Side-chain swaps in an antibody Fv against a Bifidobacterium single-stranded DNA-binding protein

Target, single-stranded DNA-binding protein from Bifidobacterium (possibly one domain of it): MKNTVWLHGTLAQDPRYAGAGAMRVATLSVSVPYPDGQEREPVPVQARARHCDYLQREQPLKGDEIMLRGRVGRSQNGESVVIASAIALHPSTEQRRES

Starting Fv, with VH and VL each numbered sequentially: VH: DVQLQESGPSLVKPSQTLSLTCSVTGDSGGLTFWSWIRKFPGNRLEYMGYVQDNGKTYYNPSLKSRISITRDTSKNQYYLDLNSVTTEDTATYYCANLSDFYWGQGTLVTVSA VL: DIVLTQSPATLSVTPGNSVSLSCRASQSILRYLHWYQQKSHESPRLLIKYANQLQSGIPSRFSGSGSGTDFTLSINSVETEDFGMYFCQQSYDLPVTFGGGTKLEIK

Modelled complex:
């Protein structure tokens, strides 16, 4: 069975950061536009370890565009989340955050 | 808002177990790491460990098998047990959520005969 | 364990002047460095998180900079309420560790 998710959307809120060491994690809420126009709950996403580090460096905020690949997994609380394996932010976000 | 408050004895005898409770009010939501930290005389801070809502723990190796951190989500509390205390365990003990940077007020525990 | 070394141990300043407090890590901690103020008999108060992010409600005269091993807390135009202890804390690796502190005294 395949367990691969691709998301392209915007951050519904500022990322939340938690943990330390191997358990360092960024929790994201990603709004994904749907073709049917219906509002959907944002997708919960975790970025762990080096992906958390990437987000901490780039410091994205609510509304920023994000693309990611990941898998469906479980949070430390046992809830279903997408665990990111690759993340890309819009180039203007990276340029803005460096200033 | 989340508020943390430590409670427990202020005096413990050597060789006994130091037991503290952290009461949490307000809802932190989701992913949380509930920690204990202590400050010794002379202002040195030591991280003791954490418990997660799912019961998983981390303990500072400096405390080895003396420490236990547990939680009761139905009461919104978590607990510190530190076994076999000595006078070197005299400190101000804080409960904290270092993910969202919430700290309790701190409680001074003196270990004395 | 990652050691955080704060300097100076004590810093005396006349209100209105600016100061910088140093925190150095024994290995790279990227930007996982946080600054606290702690006054006598109070819990730590977060000032700066993740090296340079000012906490909500903290005056803009506080700022943080640095990454890797060298970090600085800057206070522009120190006010009398700023006296107290300042600690850095890293969350890059377990166990979480704290610096030894810098005491800021108003001259």
């Amino acid at each position: 069975m395949k367990n691969t998710v691709w998301l392209h959307g915007t951050l519904a809120q500022d990322p939340r950061y938690a943990g330390a060491g191997a358990m360092r994690v960024a929790t994201l809420s990603v709004s994904v536009p749907y073709p049917d126009g219906q509002e959907r709950e944002p997708v919960p996403v975790q970025a762990r370890a080096r992906h958390c580090d990437y987000l901490q460096r780039e410091q994205p905020l609510k509304g920023d565009e994000i693309m990611l690949r990941g898998r469906v997994g479980r949070s430390q609380n046992g809830e279903s989340v997408v665990i990111a394996s690759a993340i890309a932010l819009h180039p203007s976000t990276e340029q803005r955050r460096e200033s | 808002d989340v508020q943390l408050q430590e409670s427990g004895p202020s005096l413990v005898k050597p060789s006994q177990t130091l037991s503290l409770t952290c009461s949490v009010t307000g809802d932190s939501g989701g992913l949380t790491f509930w920690s204990w930290i202590r400050k010794f005389p002379g202002n040195r801070l030591e991280y003791m460990g954490y418990v997660q809502d799912n019961g998983k723990t981390y303990y500072n190796p400096s405390l080895k098998s003396r420490i236990s951190i547990t939680r009761d989500t139905s009461k919104n509390q978590y607990y510190l047990d530190l076994n076999s205390v000595t006078t070197e365990d005299t400190a101000t003990y804080y409960c904290a959520n270092l993910s969202d940077f919430y700290w309790g007020q701190g409680t001074l525990v003196t270990v004395s005969a | 364990d990652i050691v955080l070394t704060q300097s100076p141990a004590t810093l005396s300043v006349t209100p209105g002047n600016s100061v910088s407090l140093s925190c150095r890590a024994s290995q790279s901690i990227l930007r996982y460095l946080h600054w606290y103020q702690q006054k006598s008999h109070e819990s730590p108060r977060l000032l700066i998180k993740y090296a340079n992010q000012l906490q909500s409600g903290i005056p803009s005269r506080f700022s943080g900079s640095g990454s890797g091993t060298d970090f600085t807390l800057s206070i522009n135009s120190v006010e009398t309420e700023d006296f107290g202890m300042y600690f850095c804390q890293q969350s890059y690796d377990l166990p979480v560790t704290f610096g030894g502190g810098t005491k800021l005294e108003i001259k």

All structures and all effects on binding described here were predicted by computer, and none was measured.

Variant 1. The swap VH L31E, in CDR-H1, was predicted to be beneficial. Leu31 had only rested against target Gln76. Glu31 kept that contact, extended its packing to target Val25 and Gln46, and hydrogen-bonded to Gln46 and to both the side chain and backbone of Gln76. Its own backbone bonded to target Arg16. A carboxylate can accept hydrogen bonds from glutamine amides where leucine cannot, which probably explained the gain. This variant became the baseline.

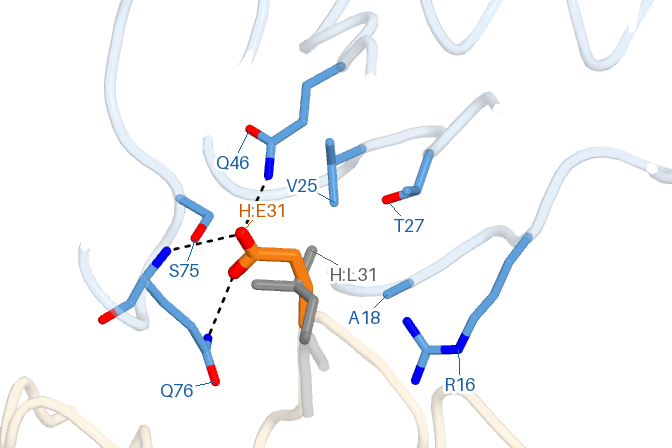
VH L31E near target Arg16, Val25, Gln46 and Gln76, with the old side chain in gray, the new one in orange and target residues in blue. These views use one predicted model apiece and draw its polar contacts as dashes; the text counts only contacts that most of the models share.

Variant 2. VH D53Q (CDR-H2) together with VL L94V (CDR-L3) ranked better than the baseline. VH Asp53 had only grazed target Gln76 and Asn77, whereas the longer, neutral Gln53 lay against Gln76 and bonded to it through its own backbone. VL Val94 sat on target Ala20 as the leucine had. The backbone of VH Gly29 also picked up a hydrogen bond to target Arg16. The visible changes were on the VH side, but neither swap was tested alone, so the credit could not be divided. Both joined the baseline.

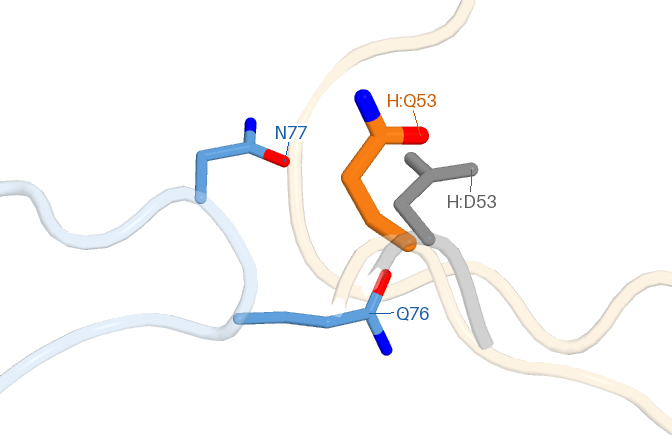
VH D53Q beside target Gln76 and Asn77.

Variant 3. With VL L30Y (CDR-L1) and VL Y92I (CDR-L3), predicted affinity was much lower. Tyr30 met target Asp53 just as Leu30 had. Ile92 preserved the backbone-to-backbone hydrogen bond with target Gly21 but lost the packing of Tyr92 against target Arg24. An aromatic ring offers arginine a broad, flat surface that isoleucine lacks, so this loss may have mattered, although the extra bulk at VL position 30 could also have contributed. Neither swap was kept.

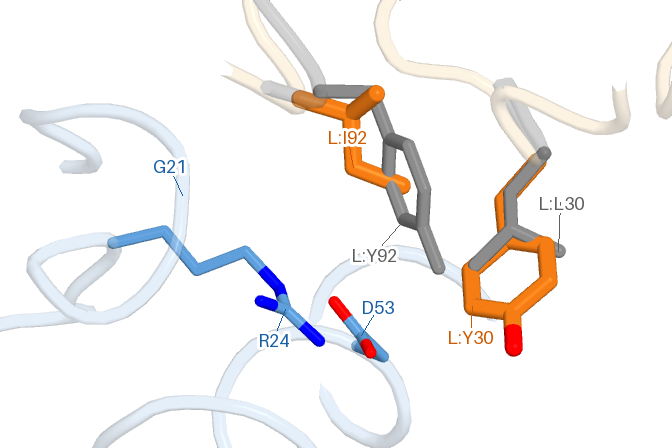
VL Y92I and VL L30Y with target Gly21, Arg24 and Asp53.

Variant 4. VH N54Y, in CDR-H2, ranked lower than the baseline. Asn54 had made only marginal contact with target Gln76. The tyrosine spread across the target loop of Gln76, Asn77 and Gly78 and hydrogen-bonded to the Gly78 backbone. Meanwhile CDR-H1 gave up the hydrogen bonds from VH Gly29 to target Arg16 and from VH Glu31 to target Gln76, along with the packing of VH Phe33 on target Ala18. The large ring seemed to gain its contacts at the expense of the neighboring loop, and the swap was dropped.

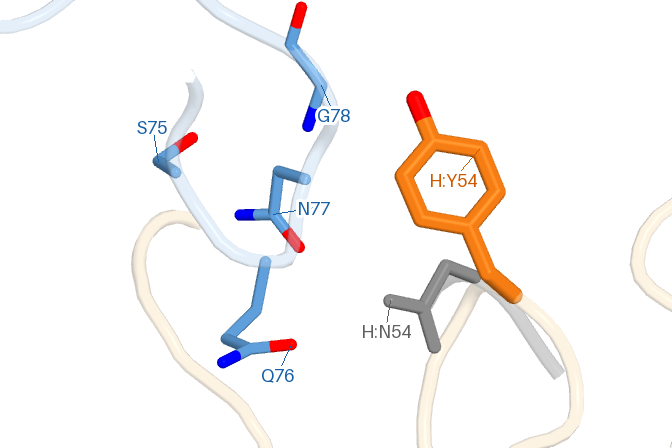
VH N54Y next to target Ser75, Gln76, Asn77 and Gly78.

Variant 5. VL Y50G, in CDR-L2, was predicted to be neutral. Removing the ring ended its packing on target Tyr17 and Gln56, while the glycine backbone bonded to target Gln59. New hydrogen bonds joined VL Arg31 to target Gln56, VH Thr32 to target Arg16, and VH Asn54 to the target Gln76 backbone. VH Glu31 lost a bond to Gln76, and VH Gln53 lost its hold on the same residue. Gains and losses apparently balanced, and the baseline retained Tyr50.

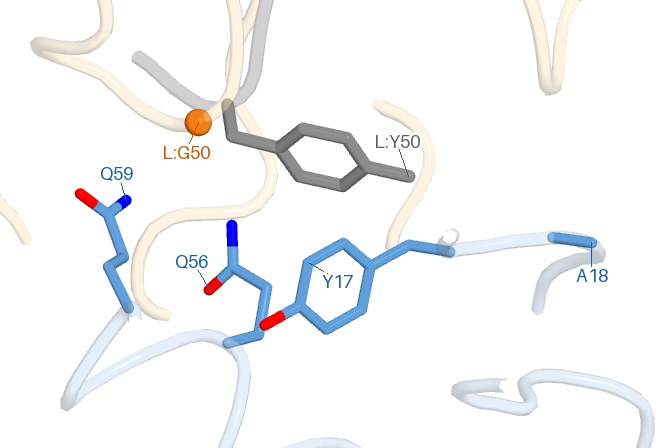
VL Y50G near target Tyr17, Gln56 and Gln59.

Variant 6. Combining VH G29A (CDR-H1) with VL Y50G gave a rank about level with the baseline. VH Ala29 had no stable contact with the target, where the glycine backbone had bonded to target Arg16. VL Gly50 again exchanged packing on target Tyr17 and Gln56 for a backbone bond to Gln59. VH Thr32 and Asn54 made the same new bonds as in variant 5, VH Glu31 shifted from target Val25 toward Ser75, and both Glu31 and VH Gln53 lost a bond to target Gln76. Since Y50G alone had been neutral, the Gly29 bond appeared dispensable in this setting, perhaps because Thr32 engaged Arg16 instead. The baseline was unchanged.

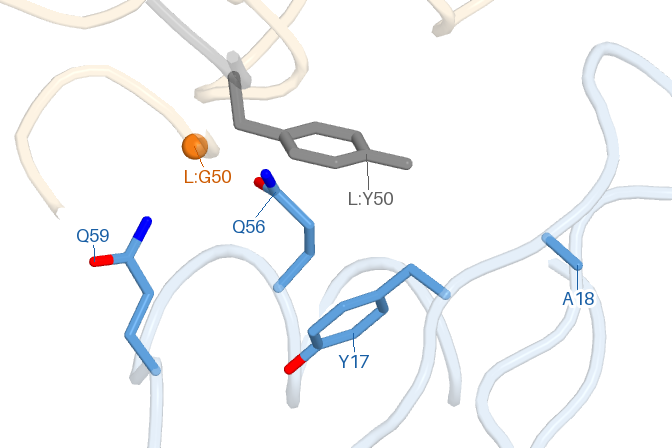
VL Y50G with target Tyr17, Ala18, Gln56 and Gln59.

Variant 7. The pair VH N54S and VL L30K was predicted to be deleterious. VH Ser54, like the asparagine, hardly reached target Gln76. VL Lys30 kept the packing of Leu30 on target Asp53 and added a salt bridge to it, but also brought a positive charge close to target Arg24. Elsewhere, VL Gln53 gained packing on target Gln59 and VH Gln53 lost packing on target Gln76. Repulsion from Arg24 may have offset the salt bridge, though the serine could not be excluded as a cause. Both swaps were discarded.

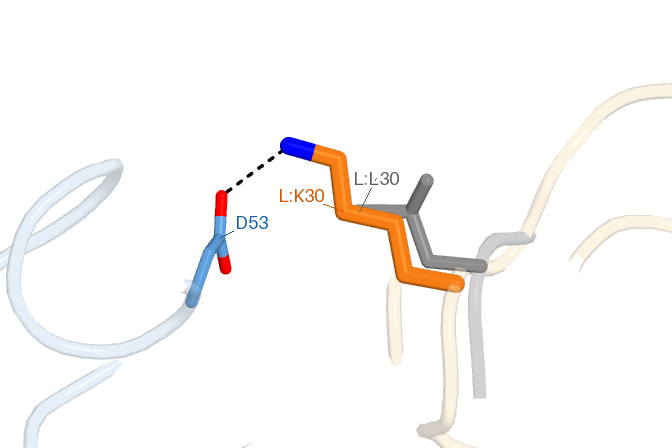
VL L30K beside target Asp53.

Variant 8. VL Y32Q, in CDR-L1, ranked far worse than the baseline. Tyr32 had packed against target Arg24 and Asp53 and hydrogen-bonded to Asp53. Gln32 abandoned both and turned to target Gln56 for packing and a hydrogen bond. VL Leu30 and Arg31 gained contacts with target Arg57 and Gln59, respectively, and VH Gly29 lost its bond to target Arg16. Tyrosine combines a ring that can lie against arginine with a hydroxyl that can donate to aspartate, and a flexible amide was apparently a poor substitute. Tyr32 stayed.

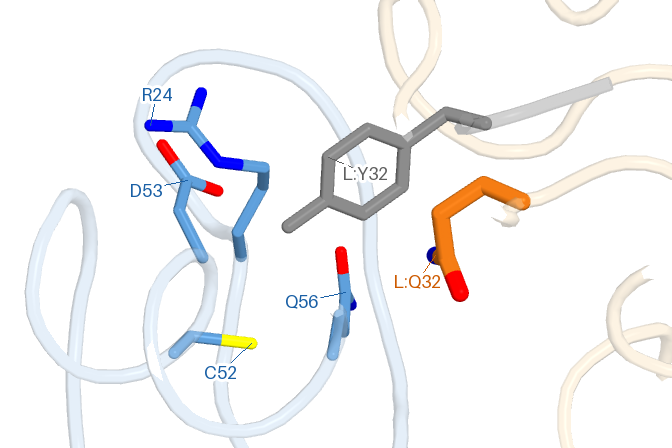
VL Y32Q among target Arg24, Cys52, Asp53 and Gln56.

Variant 9. Predicted affinity was lower with VH E31I. Isoleucine retained the backbone bond to target Arg16 and the packing on Gln76, but lost the other hydrogen bonds of Glu31 and its reach to target Val25 and Gln46. VH Gly29 also let go of target Arg16, and VH Gln53 of target Gln76. Both leucine and isoleucine had now ranked below glutamate, suggesting that this site rewarded polar bonding more than hydrophobic bulk. Glu31 was retained.

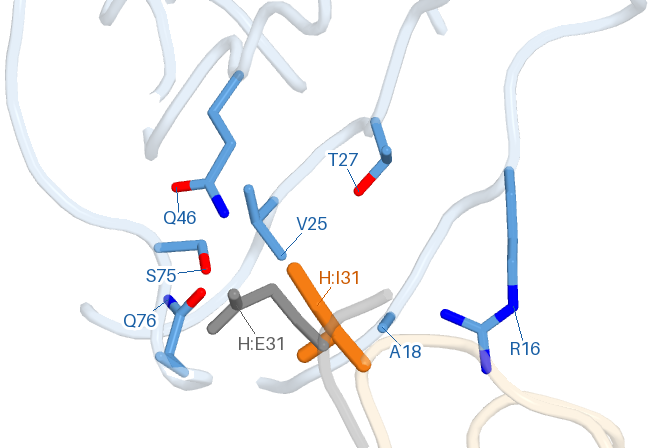
VH E31I near target Arg16, Val25, Gln46 and Gln76.

Variant 10. VH D100G (CDR-H3) with VL D93N (CDR-L3) was predicted to be strongly deleterious. In the baseline, VH Asp100 formed a salt bridge with target Arg16, and VL Asp93 only brushed target Ala20 and Gly21. The variant could not be placed on the target with confidence, so its contacts could not be read. Losing the salt bridge and loosening CDR-H3 with a glycine was a plausible cause, but the swaps were not separated and each removed a negative charge. Neither was carried forward.

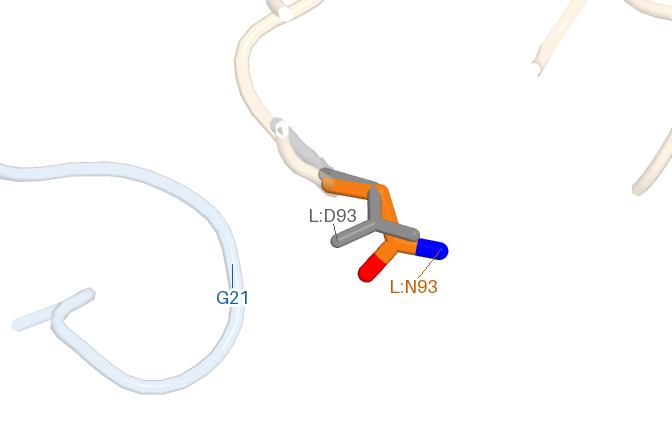
VL D93N beside target Gly21.

Variant 11. VL Y32N ranked worse than the baseline. Like the glutamine in variant 8, Asn32 hydrogen-bonded to target Gln56 and gave up the tyrosine's contacts with target Arg24 and Asp53. VL Tyr50 lost its packing on Gln56, while VL Arg31 reached target Gln59 and VH Thr32 bonded to target Arg16. The penalty was smaller than with glutamine, for reasons the contacts did not make clear. Both amides pointed to the value of a ring spanning Arg24 and Asp53, and the tyrosine remained.

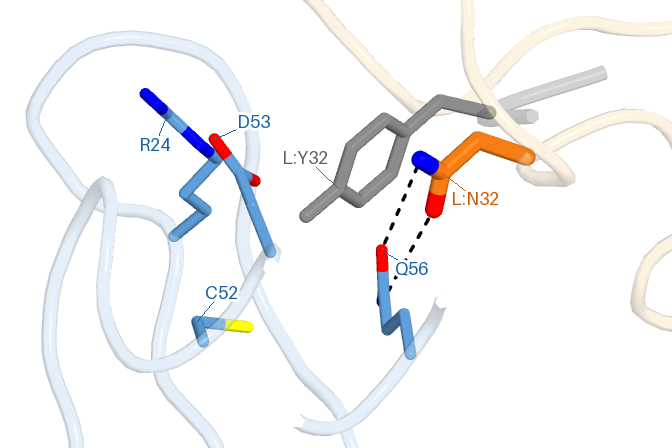
VL Y32N among target Arg24, Cys52, Asp53 and Gln56.

Variant 12. The swaps VH F33D (CDR-H1) and VH Q53T (CDR-H2) lowered predicted affinity. Phe33 had covered target Ala18, Gly19 and Met23, whereas Asp33 made no lasting contact. Thr53 kept the interactions of Gln53 with target Gln76 and added a further hydrogen bond. VH Gly29 lost its bond to target Arg16, and VH Glu31 its packing on target Val25. Placing a short, charged side chain at a largely nonpolar patch seemed the likelier problem, although it was not tested alone. The pair was set aside.

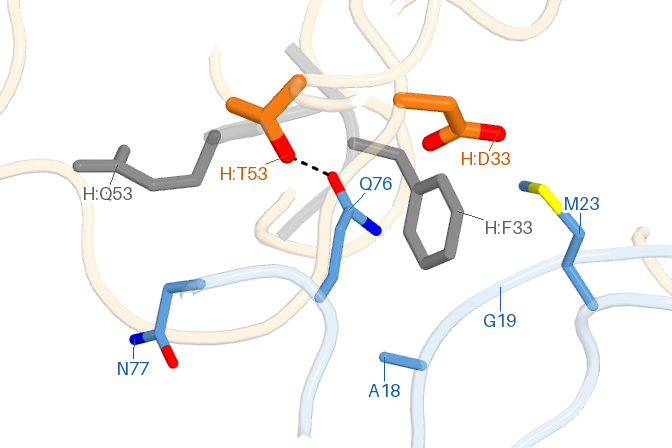
VH F33D and VH Q53T with target Ala18, Gly19, Met23, Gln76 and Asn77.

Variant 13. VL S91T, in CDR-L3, ranked higher than the baseline. Ser91 had only skimmed the target loop of Gly19, Ala20 and Gly21. Thr91 packed against Ala20 and made a backbone-to-backbone hydrogen bond with Gly21. Across the interface, VH Leu98 formed a similar bond with target Gly19, VH Thr32 bonded to target Gln76, and the VH Ser28 backbone bonded to target Arg16 as the VH Glu31 backbone released it. The added methyl group probably filled a small gap and helped seat the target loop between VH and VL. Thr91 entered the baseline.

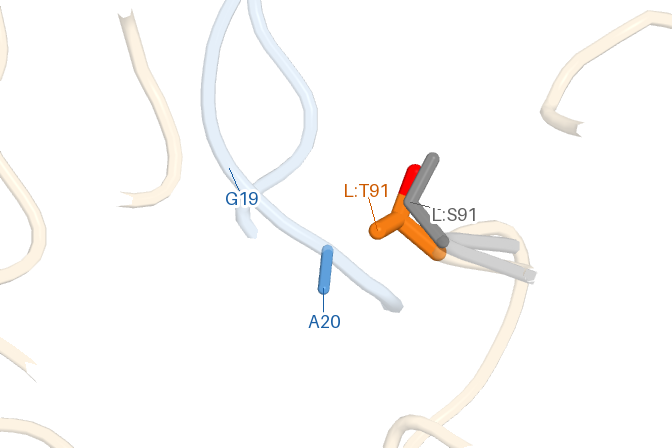
VL S91T next to target Gly19 and Ala20.

Variant 14. VL T91H ranked far below the new baseline. His91 kept the contacts with target Ala20 and Gly21 and added a hydrogen bond to the Gly19 backbone. However, the bonds that VH Ser28, Thr32 and Leu98 had gained in variant 13 disappeared. VH Glu31 returned to target Arg16, and VL Gln53 packed on target Gln59. The imidazole may have been too large for a space that threonine filled better than serine, taking Gly19 from VH Leu98 and shifting the fit. Thr91 was kept.

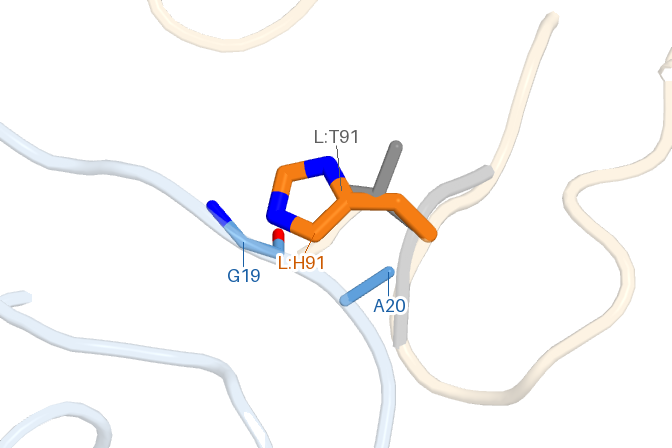
VL T91H next to target Gly19 and Ala20.

Variant 15. VL Q53L, in CDR-L2, left predicted affinity essentially unchanged. Gln53 had hydrogen-bonded to target Gln56, while Leu53 lost that bond and made only glancing contact with target Gln59. The bond seemed to contribute little, as can happen when water competes for polar groups. The baseline kept the glutamine.

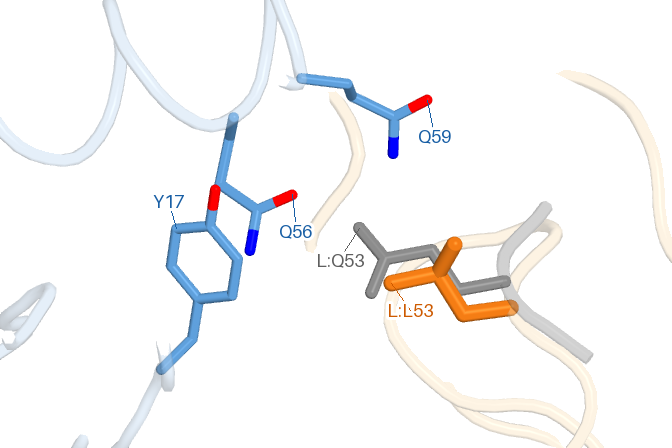
VL Q53L near target Tyr17, Gln56 and Gln59.

Variant 16. The prediction for VL V96F, in CDR-L3, was strongly deleterious. Val96 had scarcely reached target Ala20, and Phe96 packed against it. Yet VH Ser28 lost its bond to target Arg16, and VH Thr32 its bonds to target Gln76. As in variant 14, VH Glu31 returned to Arg16 and VL Gln53 packed on target Gln59. The resemblance suggested that a ring beside Ala20 crowded the target loop and displaced CDR-H1. The swap was not adopted.

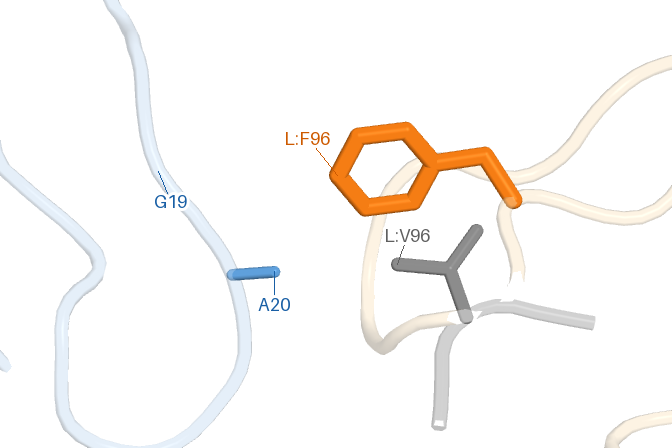
VL V96F next to target Gly19 and Ala20.

The best design was variant 13, which carried VH L31E, VH D53Q, VL S91T and VL L94V. It ranked far higher than the starting Fv, and its interface was predicted with confidence.

Final Fv: VH: DVQLQESGPSLVKPSQTLSLTCSVTGDSGGETFWSWIRKFPGNRLEYMGYVQQNGKTYYNPSLKSRISITRDTSKNQYYLDLNSVTTEDTATYYCANLSDFYWGQGTLVTVSA VL: DIVLTQSPATLSVTPGNSVSLSCRASQSILRYLHWYQQKSHESPRLLIKYANQLQSGIPSRFSGSGSGTDFTLSINSVETEDFGMYFCQQTYDVPVTFGGGTKLEIK

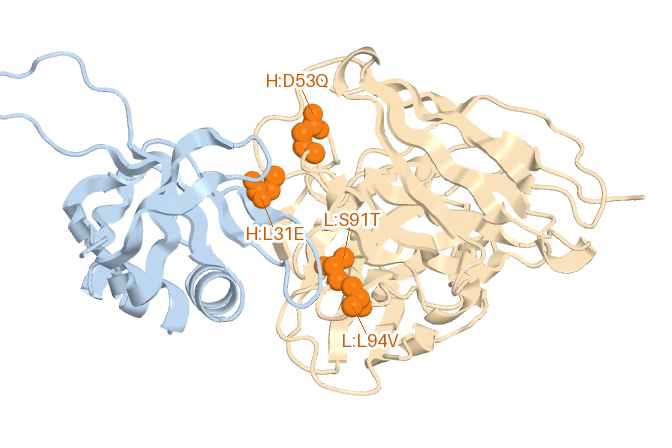
The final complex, with the target in pale blue, the Fv in pale orange and the side chains that differ from the start as orange spheres.

The predictions favored a binder that met the target's Gln46 and Gln76 with hydrogen-bonding groups. Glutamate at VH 31 was preferred to leucine or isoleucine, with VH Thr32 and Gln53 also holding Gln76. At target Arg24 and Asp53, they favored tyrosine at VL 32 over either amide. Around the target's Gly19–Gly21 loop, they favored backbone hydrogen bonds and compact side chains, especially threonine at VL 91 and valine at VL 96.

Paired swaps gave weaker support for keeping aromatic rings at VH 33, over the target's Ala18 and Met23 patch, and at VL 92, against target Arg24. The same caution applied to keeping VH Asp100, whose salt bridge to target Arg16 was seen in earlier designs but was not among the final contacts. VL 50 and VL 53 tolerated the swaps tried.

The predictions argued against rings at VL 91, VL 96 and VH 54, and more tentatively against a positive charge at VL 30 or a negative one at VH 33. Larger side chains that added local contacts ranked lower when the hydrogen bonds of CDR-H1 to target Arg16 and Gln76 were disturbed in exchange.